The target was a transcriptional regulator of the XRE family from Bacillota, possibly a single domain of the full protein. The binder was a nanobody, and its site was a mostly helical surface where a nonpolar patch lay beside a group of positively charged side chains.

Target sequence: MLRLRQERQQRGLTQVKLSGMTGIASTDISAIENGWKRPYPGWKKRIAKALGVYGPKADQLFEEIR

Starting nanobody: QVQLVESGGGLVQAGGSLRLSCGASGTSGFIYLMGWYRQASGKQRELVASIFHVGYTNYADSVKGRFTISRDNAKNTVYLQMNSLKPEDTAVYYCKADLARGDDEYDYWGQGTQVTVSS

Residues are numbered sequentially along each chain, without an antibody numbering scheme. All structures and changes in binding described here came from computation on predicted interfaces, and none was measured.

At the start, the binder's CDR2 residues Phe52, Val54 and Tyr56 surrounded target Met21, with target Lys17, Gly20 and Ala50 completing that patch. CDR3, rich in acidic residues, faced the target's Lys45, Arg46 and Lys49 and reached its Tyr40 and Trp43. From CDR1, Phe30, Tyr32 and Leu33 touched target Gly23, Arg46 and Lys49, respectively.

The first mutant combined Y32S with D107L and was predicted to be strongly deleterious. Binder Tyr32 had rested against target Arg46, and binder Asp107 had formed a salt bridge with target Lys49. Serine offers little packing surface and leucine cannot pair with a charge, so either loss could have mattered. The mutant could not be placed reliably on the target, leaving its new contacts unknown.

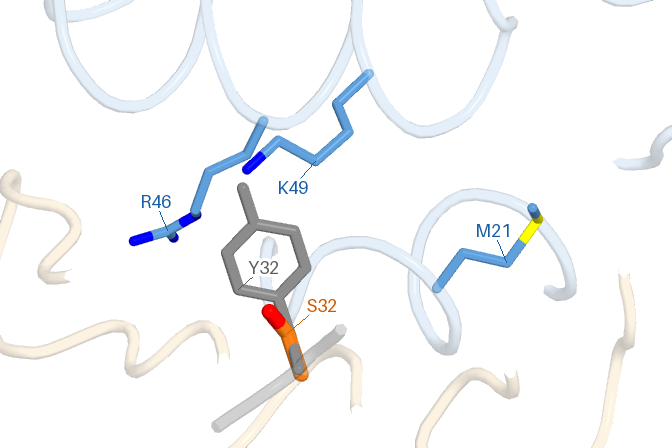
Y32S is shown with target Met21, Arg46 and Lys49, with the old side chain in gray, the new one in orange and target residues in blue. Throughout, dashed lines are the polar contacts of just the one model drawn; the text counts only contacts that most of the models share.

With L33D and D103Y, predicted affinity decreased sharply. Binder Leu33 had lain against target Lys49, while binder Asp103 had touched target Tyr40 and hydrogen-bonded to target Trp43. No dependable model of the new complex emerged. An acid near a lysine can look attractive, but much of a lysine is hydrocarbon, and leucine may have suited that part better. The bulk added at position 103 was an equally possible cause.

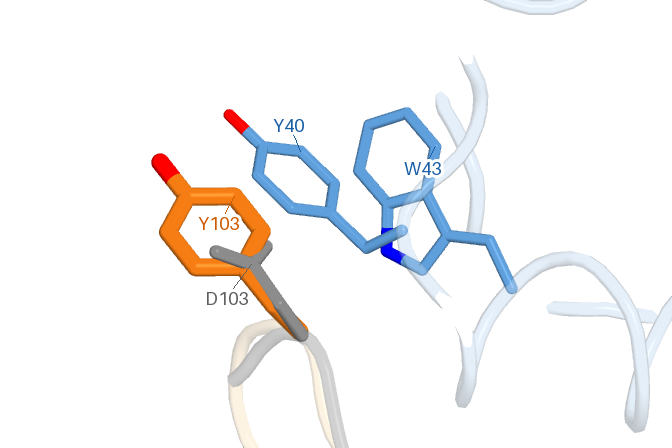
D103Y is shown beside target Tyr40 and Trp43.

N58Y, in CDR2, was predicted to be beneficial. Binder Asn58 had made no consistent contact, whereas tyrosine lay against target Ala50 and Gly52 and hydrogen-bonded to their backbone. Small residues leave the main chain accessible, which probably suited a longer side chain carrying both a flat ring and a hydroxyl. This mutant became the running best.

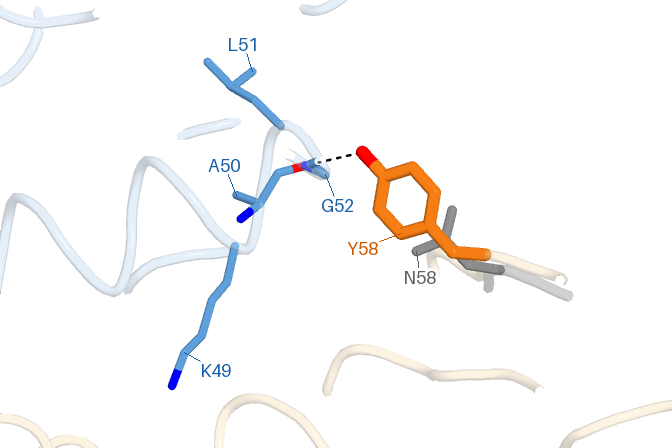
N58Y is shown with target Lys49, Ala50, Leu51 and Gly52.

Y56F was predicted to be neutral and was not kept. In the running best, binder Tyr56 touched target Leu13, Lys17 and Met21, and phenylalanine retained only the methionine contact. This suggested that the hydroxyl and the outlying contacts added little while a ring still covered target Met21.

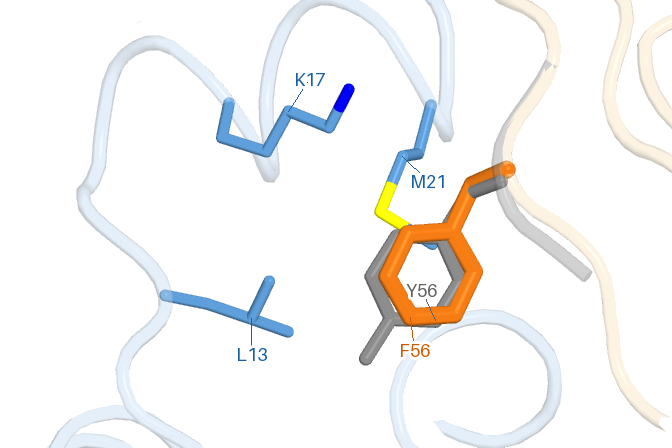
Y56F is shown near target Leu13, Lys17 and Met21.

F52M brought a large decrease in predicted affinity. Binder Phe52 had sat against target Met21 and Ala50, and the mutant had no trustworthy position on the target. Methionine is also nonpolar, but it is narrow and flexible where phenylalanine is broad and rigid. The likely lesson was that this spot needed a particular shape as well as a hydrophobic side chain.

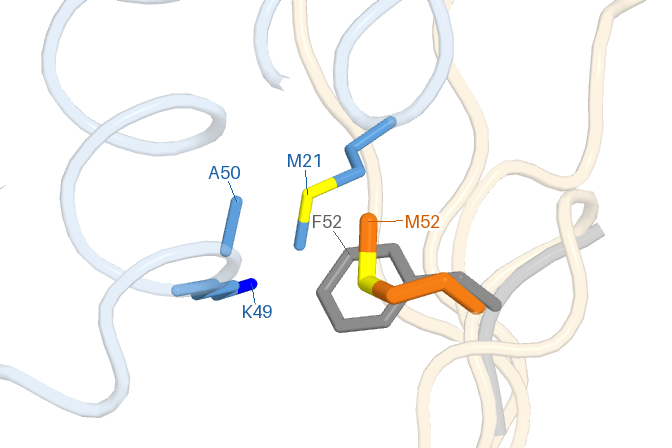
F52M is shown with target Met21, Lys49 and Ala50.

Pairing Y56F with D98S left predicted affinity about unchanged, and the running best stood. Binder Phe56 again touched only target Met21. In CDR3, Asp98 had lain against target Lys49 and formed a salt bridge with it, and serine made a hydrogen bond instead. That bond may have sufficed because other binder acids were available to balance the lysine's charge.

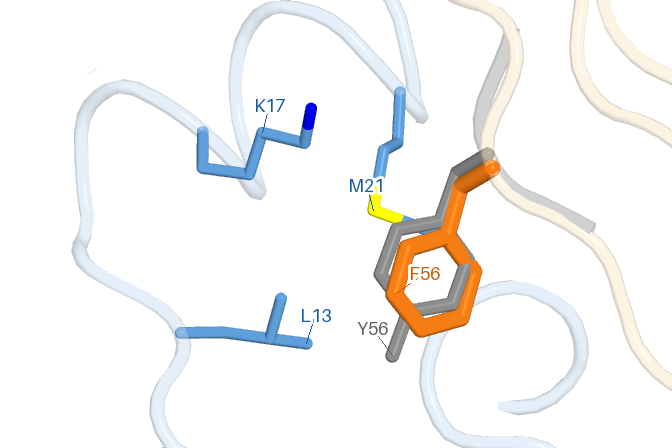
Y56F is shown alongside target Leu13, Lys17 and Met21.

The mutant carrying Y32E and Y58Q was predicted to be highly deleterious. It gave up the ring of binder Tyr32 against target Arg46 and that of binder Tyr58 against target Ala50 and Gly52, and its complex was too uncertain to interpret. Glutamate could in principle pair with arginine, and glutamine can hydrogen-bond to a backbone, but neither offers a flat packing surface. The loss could not be assigned to either mutation alone.

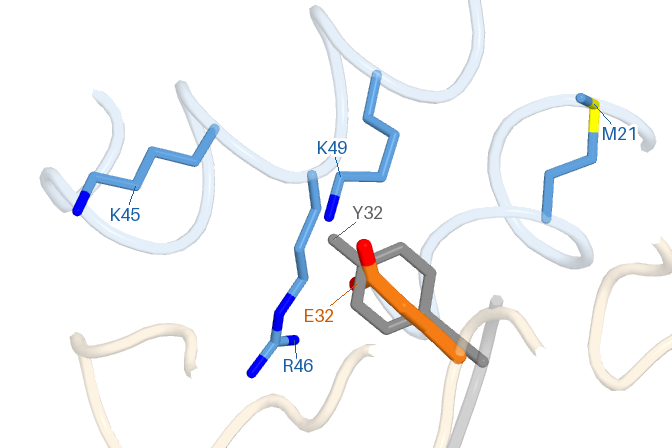
Y32E is shown with target Met21, Lys45, Arg46 and Lys49.

When Y56L was combined with A100G, predicted affinity fell steeply. Binder Tyr56 had covered target Leu13, Lys17 and Met21, and binder Ala100 had touched target Arg46. The new contacts could not be modelled with confidence. Leucine might have lacked the ring shape that let phenylalanine stand in at position 56, or glycine might have loosened CDR3 while removing the methyl group next to the arginine.

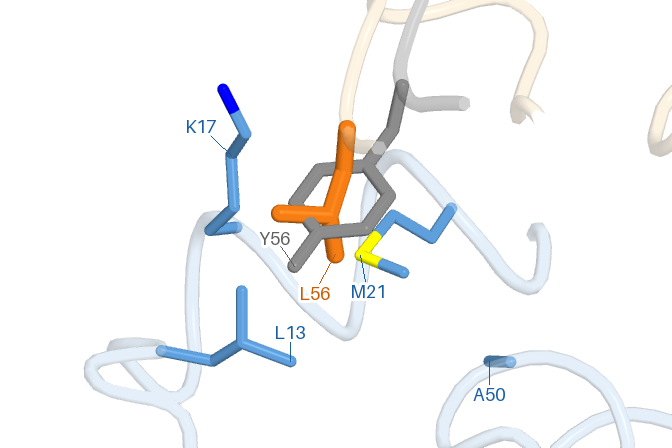
Y56L is shown with target Leu13, Lys17, Met21 and Ala50.

V54I together with E105D increased predicted affinity. Binder Ile54, one carbon larger than valine, kept the contacts with target Gly20 and Met21 and also reached target Lys17. The shorter acid at binder position 105 still lay against target Gly42, Lys45 and Arg46 and held its salt bridge to Lys49. Elsewhere, binder Tyr32 gained a hydrogen bond to target Lys49, and the backbone of binder Asp104 gained one to target Arg46. Fuller packing in CDR2, a closer seating of CDR3 or both could have been responsible. Both mutations were carried into the new running best.

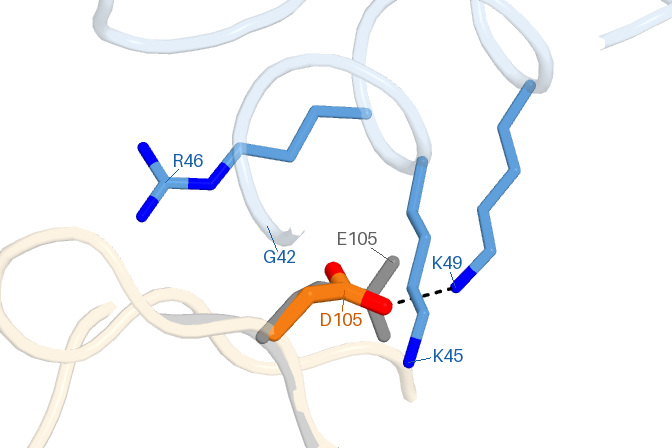
E105D is shown with target Gly42, Lys45, Arg46 and Lys49.

Y32R with F52L was predicted to be severely deleterious. Binder Tyr32 had by now been both touching target Arg46 and hydrogen-bonding to target Lys49, while binder Phe52 spanned target Met21 and Ala50. The mutant yielded no reliable arrangement of the two proteins. Arginine would have brought positive charge toward two positive target residues, and leucine would have covered less of the nonpolar patch, so both were plausible causes.

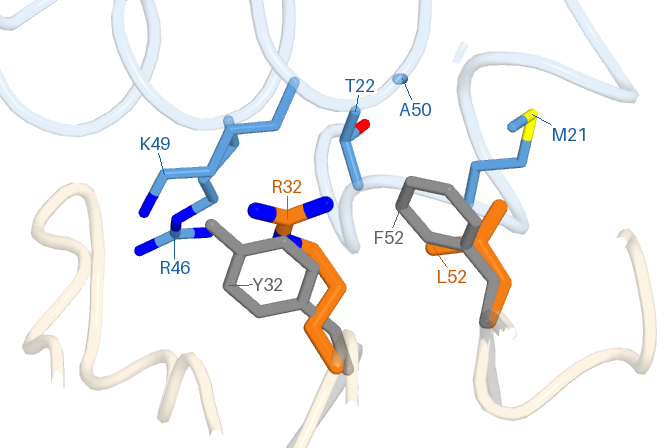
Y32R and F52L are laid onto the earlier design's pose, with target Met21, Thr22, Arg46, Lys49 and Ala50.

Combining F52Y with D105N greatly decreased predicted affinity. Binder Tyr52 still touched target Met21 but no longer Ala50. Binder Asn105 hydrogen-bonded to target Arg46 and to the backbone of target Gly42, but as a neutral amide it gave up the salt bridge to Lys49. Binder Leu33 also lost target Lys49 and binder Tyr58 lost target Ala50, although binder Phe30 regained a contact with target Gly23. The extra hydroxyl may have displaced CDR2, or the missing charge may have weakened the hold of CDR3. Either way, the new hydrogen bonds did not compensate.

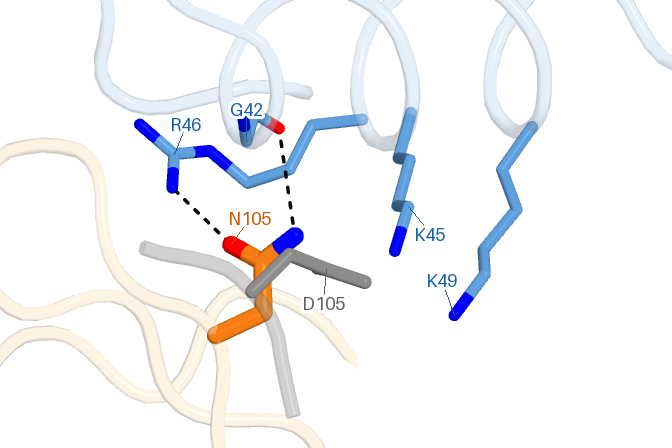
D105N is shown with target Gly42, Lys45, Arg46 and Lys49.

I54L, on its own, was predicted to be strongly deleterious. Binder Ile54 had touched target Lys17, Gly20 and Met21, whereas leucine reached only Gly20. Its neighbors were affected too, with binder Tyr56 no longer resting on target Leu13, nor binder Tyr58 on target Ala50. Leucine and isoleucine have the same atoms, but isoleucine, like valine, branches at the beta carbon, next to the backbone. That early branch probably fitted the surface around target Met21.

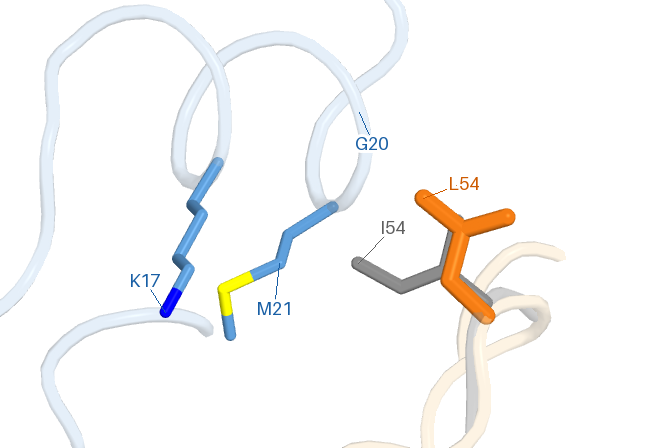
I54L is shown with target Lys17, Gly20 and Met21.

With A100R and D104S, predicted affinity decreased. Binder Arg100 kept alanine's contact with target Arg46 and added target Gly23, but it set one positive charge close to another. Binder Ser104 preserved the backbone hydrogen bond to target Arg46, and binder Leu47 picked up a contact with target Tyr54. Both mutations made CDR3 less negative against a positive surface, which may have outweighed the added packing.

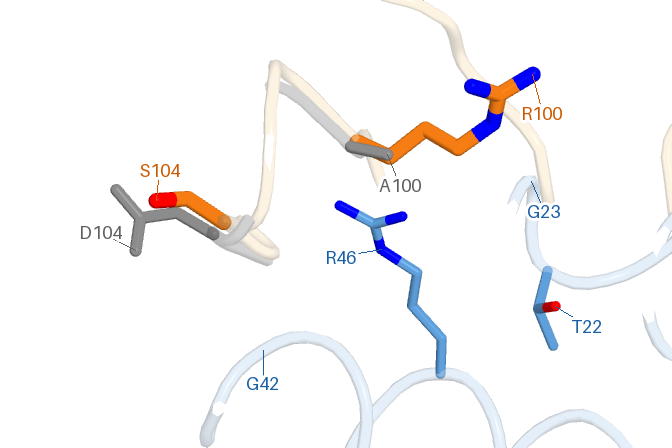
A100R and D104S are shown with target Thr22, Gly23, Gly42 and Arg46.

A mutant with F52V and D107W showed a large drop in predicted affinity. Binder Val52 still touched target Met21 and Ala50, though with a much smaller side chain. Binder Trp107 only grazed target Lys49, where aspartate had made a salt bridge. Binder Tyr32 lost its hydrogen bond to that lysine and binder Ile54 lost target Gly20, while binder Leu47 gained target Tyr54. Both parts of the interface appeared disturbed, and their contributions could not be separated.

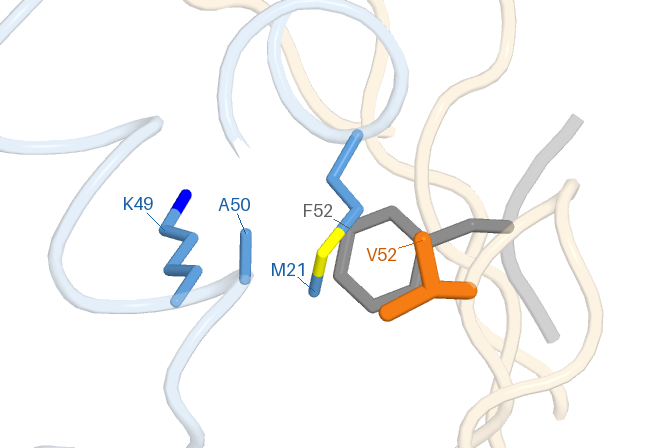
F52V is shown with target Met21, Lys49 and Ala50.

I54W was predicted to be highly deleterious. Binder Ile54 had fitted against target Lys17, Gly20 and Met21, and with tryptophan there the nanobody found no convincing placement. Position 54 lay close against a target helix, and a large double ring probably could not be accommodated without pushing CDR2 away.

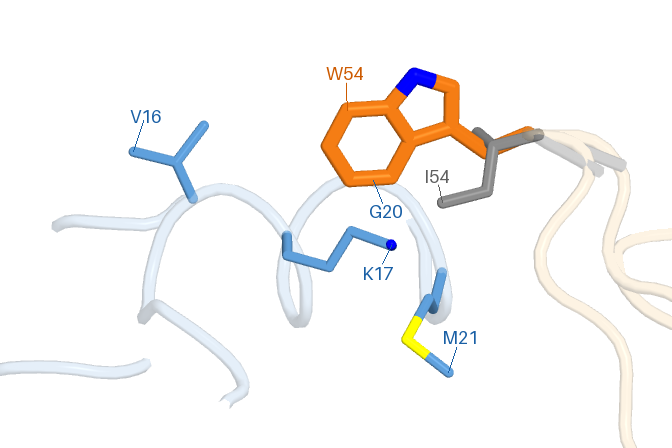
I54W is shown with target Val16, Lys17, Gly20 and Met21.

D103H and D107E, both in CDR3, were together predicted to be beneficial. Binder His103 lay against target Tyr40 and Trp43, as aspartate had in the running best, but without the hydrogen bond to Trp43. Binder Glu107 kept the salt bridge to target Lys49. The contacts alone did not explain the gain. A histidine ring may have suited two aromatic neighbors, or the longer acid may have reached the lysine more comfortably. This mutant became the running best.

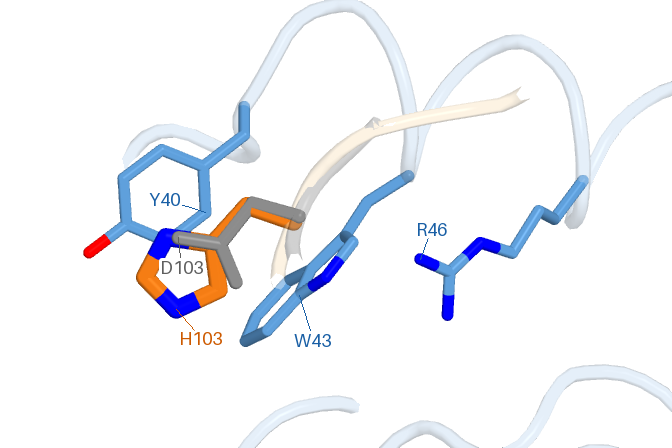
D103H is shown with target Tyr40, Trp43 and Arg46.

F52H lowered predicted affinity sharply. Like phenylalanine, binder His52 touched target Met21 and Ala50. Around it, however, binder Tyr32 lost its hydrogen bond to target Lys49, binder Leu33 lost its contact with the same lysine, and binder Tyr58 lost its hydrogen bond to the backbone of target Ala50. A smaller, more polar ring seemed a poor match for this patch and may have shifted the neighboring residues.

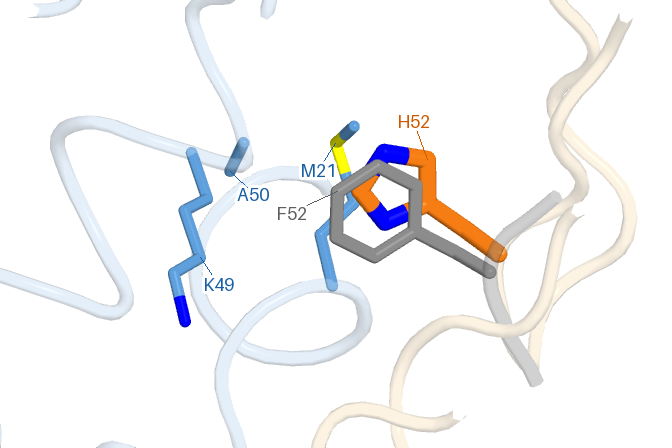
F52H is shown with target Met21, Lys49 and Ala50.

D98W with D104E was predicted to be strongly deleterious. Binder Trp98 still lay against target Lys49 but could not form aspartate's salt bridge. Binder Glu104 only brushed target Gly42 and Arg46, and the backbone hydrogen bond to Arg46 was gone. Binder Tyr58 also lost part of its hold on target Ala50 and Gly52. Neither new packing of binder Tyr32 on target Lys49 nor the separation of binder Lys96 from that like charge made up the difference. Since serine had been tolerated at position 98, tryptophan's bulk or the change at 104 was a likelier cause than the lost charge alone.

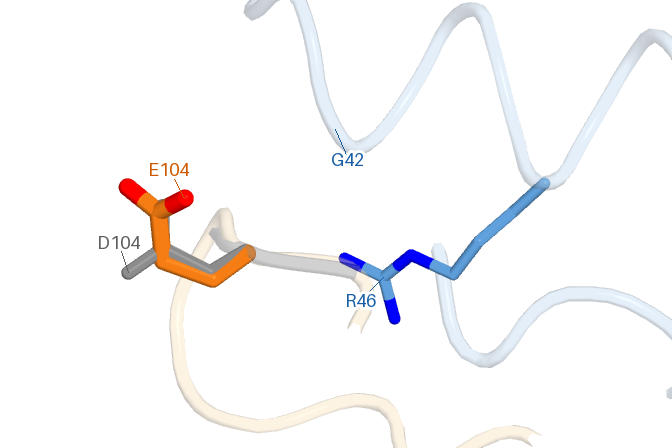
D104E is shown with target Gly42 and Arg46.

The best design overall carried V54I, N58Y, D103H, E105D and D107E. Its predicted affinity was far higher than that of the starting nanobody, and its interface was modelled with confidence.

Final nanobody: QVQLVESGGGLVQAGGSLRLSCGASGTSGFIYLMGWYRQASGKQRELVASIFHIGYTYYADSVKGRFTISRDNAKNTVYLQMNSLKPEDTAVYYCKADLARGHDDYEYWGQGTQVTVSS

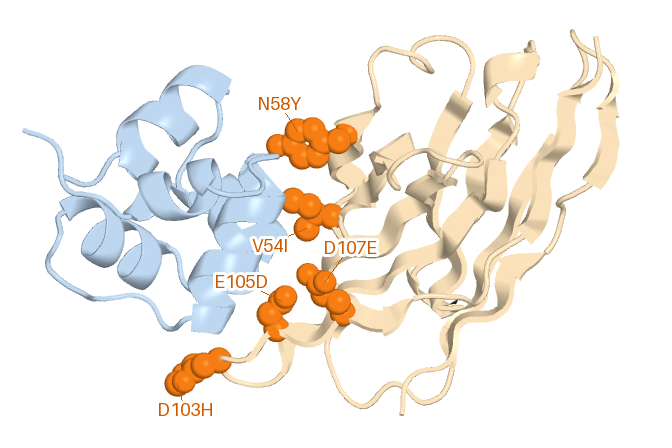
The whole final complex is shown with the target in pale blue, the binder in pale orange and the side chains that differ from the start as orange spheres.

On the nonpolar patch around target Met21 and Ala50, the predictions favored a closely fitted CDR2. Binder position 52 did best with phenylalanine: methionine and histidine each fared badly alone, as did leucine, tyrosine and valine in double mutants. Position 54 suited a beta-branched side chain, with isoleucine in the best design, and tolerated neither leucine nor tryptophan. Position 56 accepted tyrosine or phenylalanine. Tyrosine at 58, reaching the backbone of target Ala50 and Gly52, was the only gain traced to a single mutation.

Around target Arg46 and Lys49, the predictions favored acids supported by nonpolar packing. That meant aspartate at binder position 105 and glutamate at 107, with binder Tyr32, Leu33, Ala100 and Asp104 retained, aspartate or serine at 98, and histidine at 103 beside target Tyr40 and Trp43. These preferences came from paired mutations and were correspondingly less certain. The predictions argued against adding positive charge near target Arg46, removing the acids at 105 or 107, giving up the ring at 32, or placing bulky nonpolar residues where acids met target Lys49.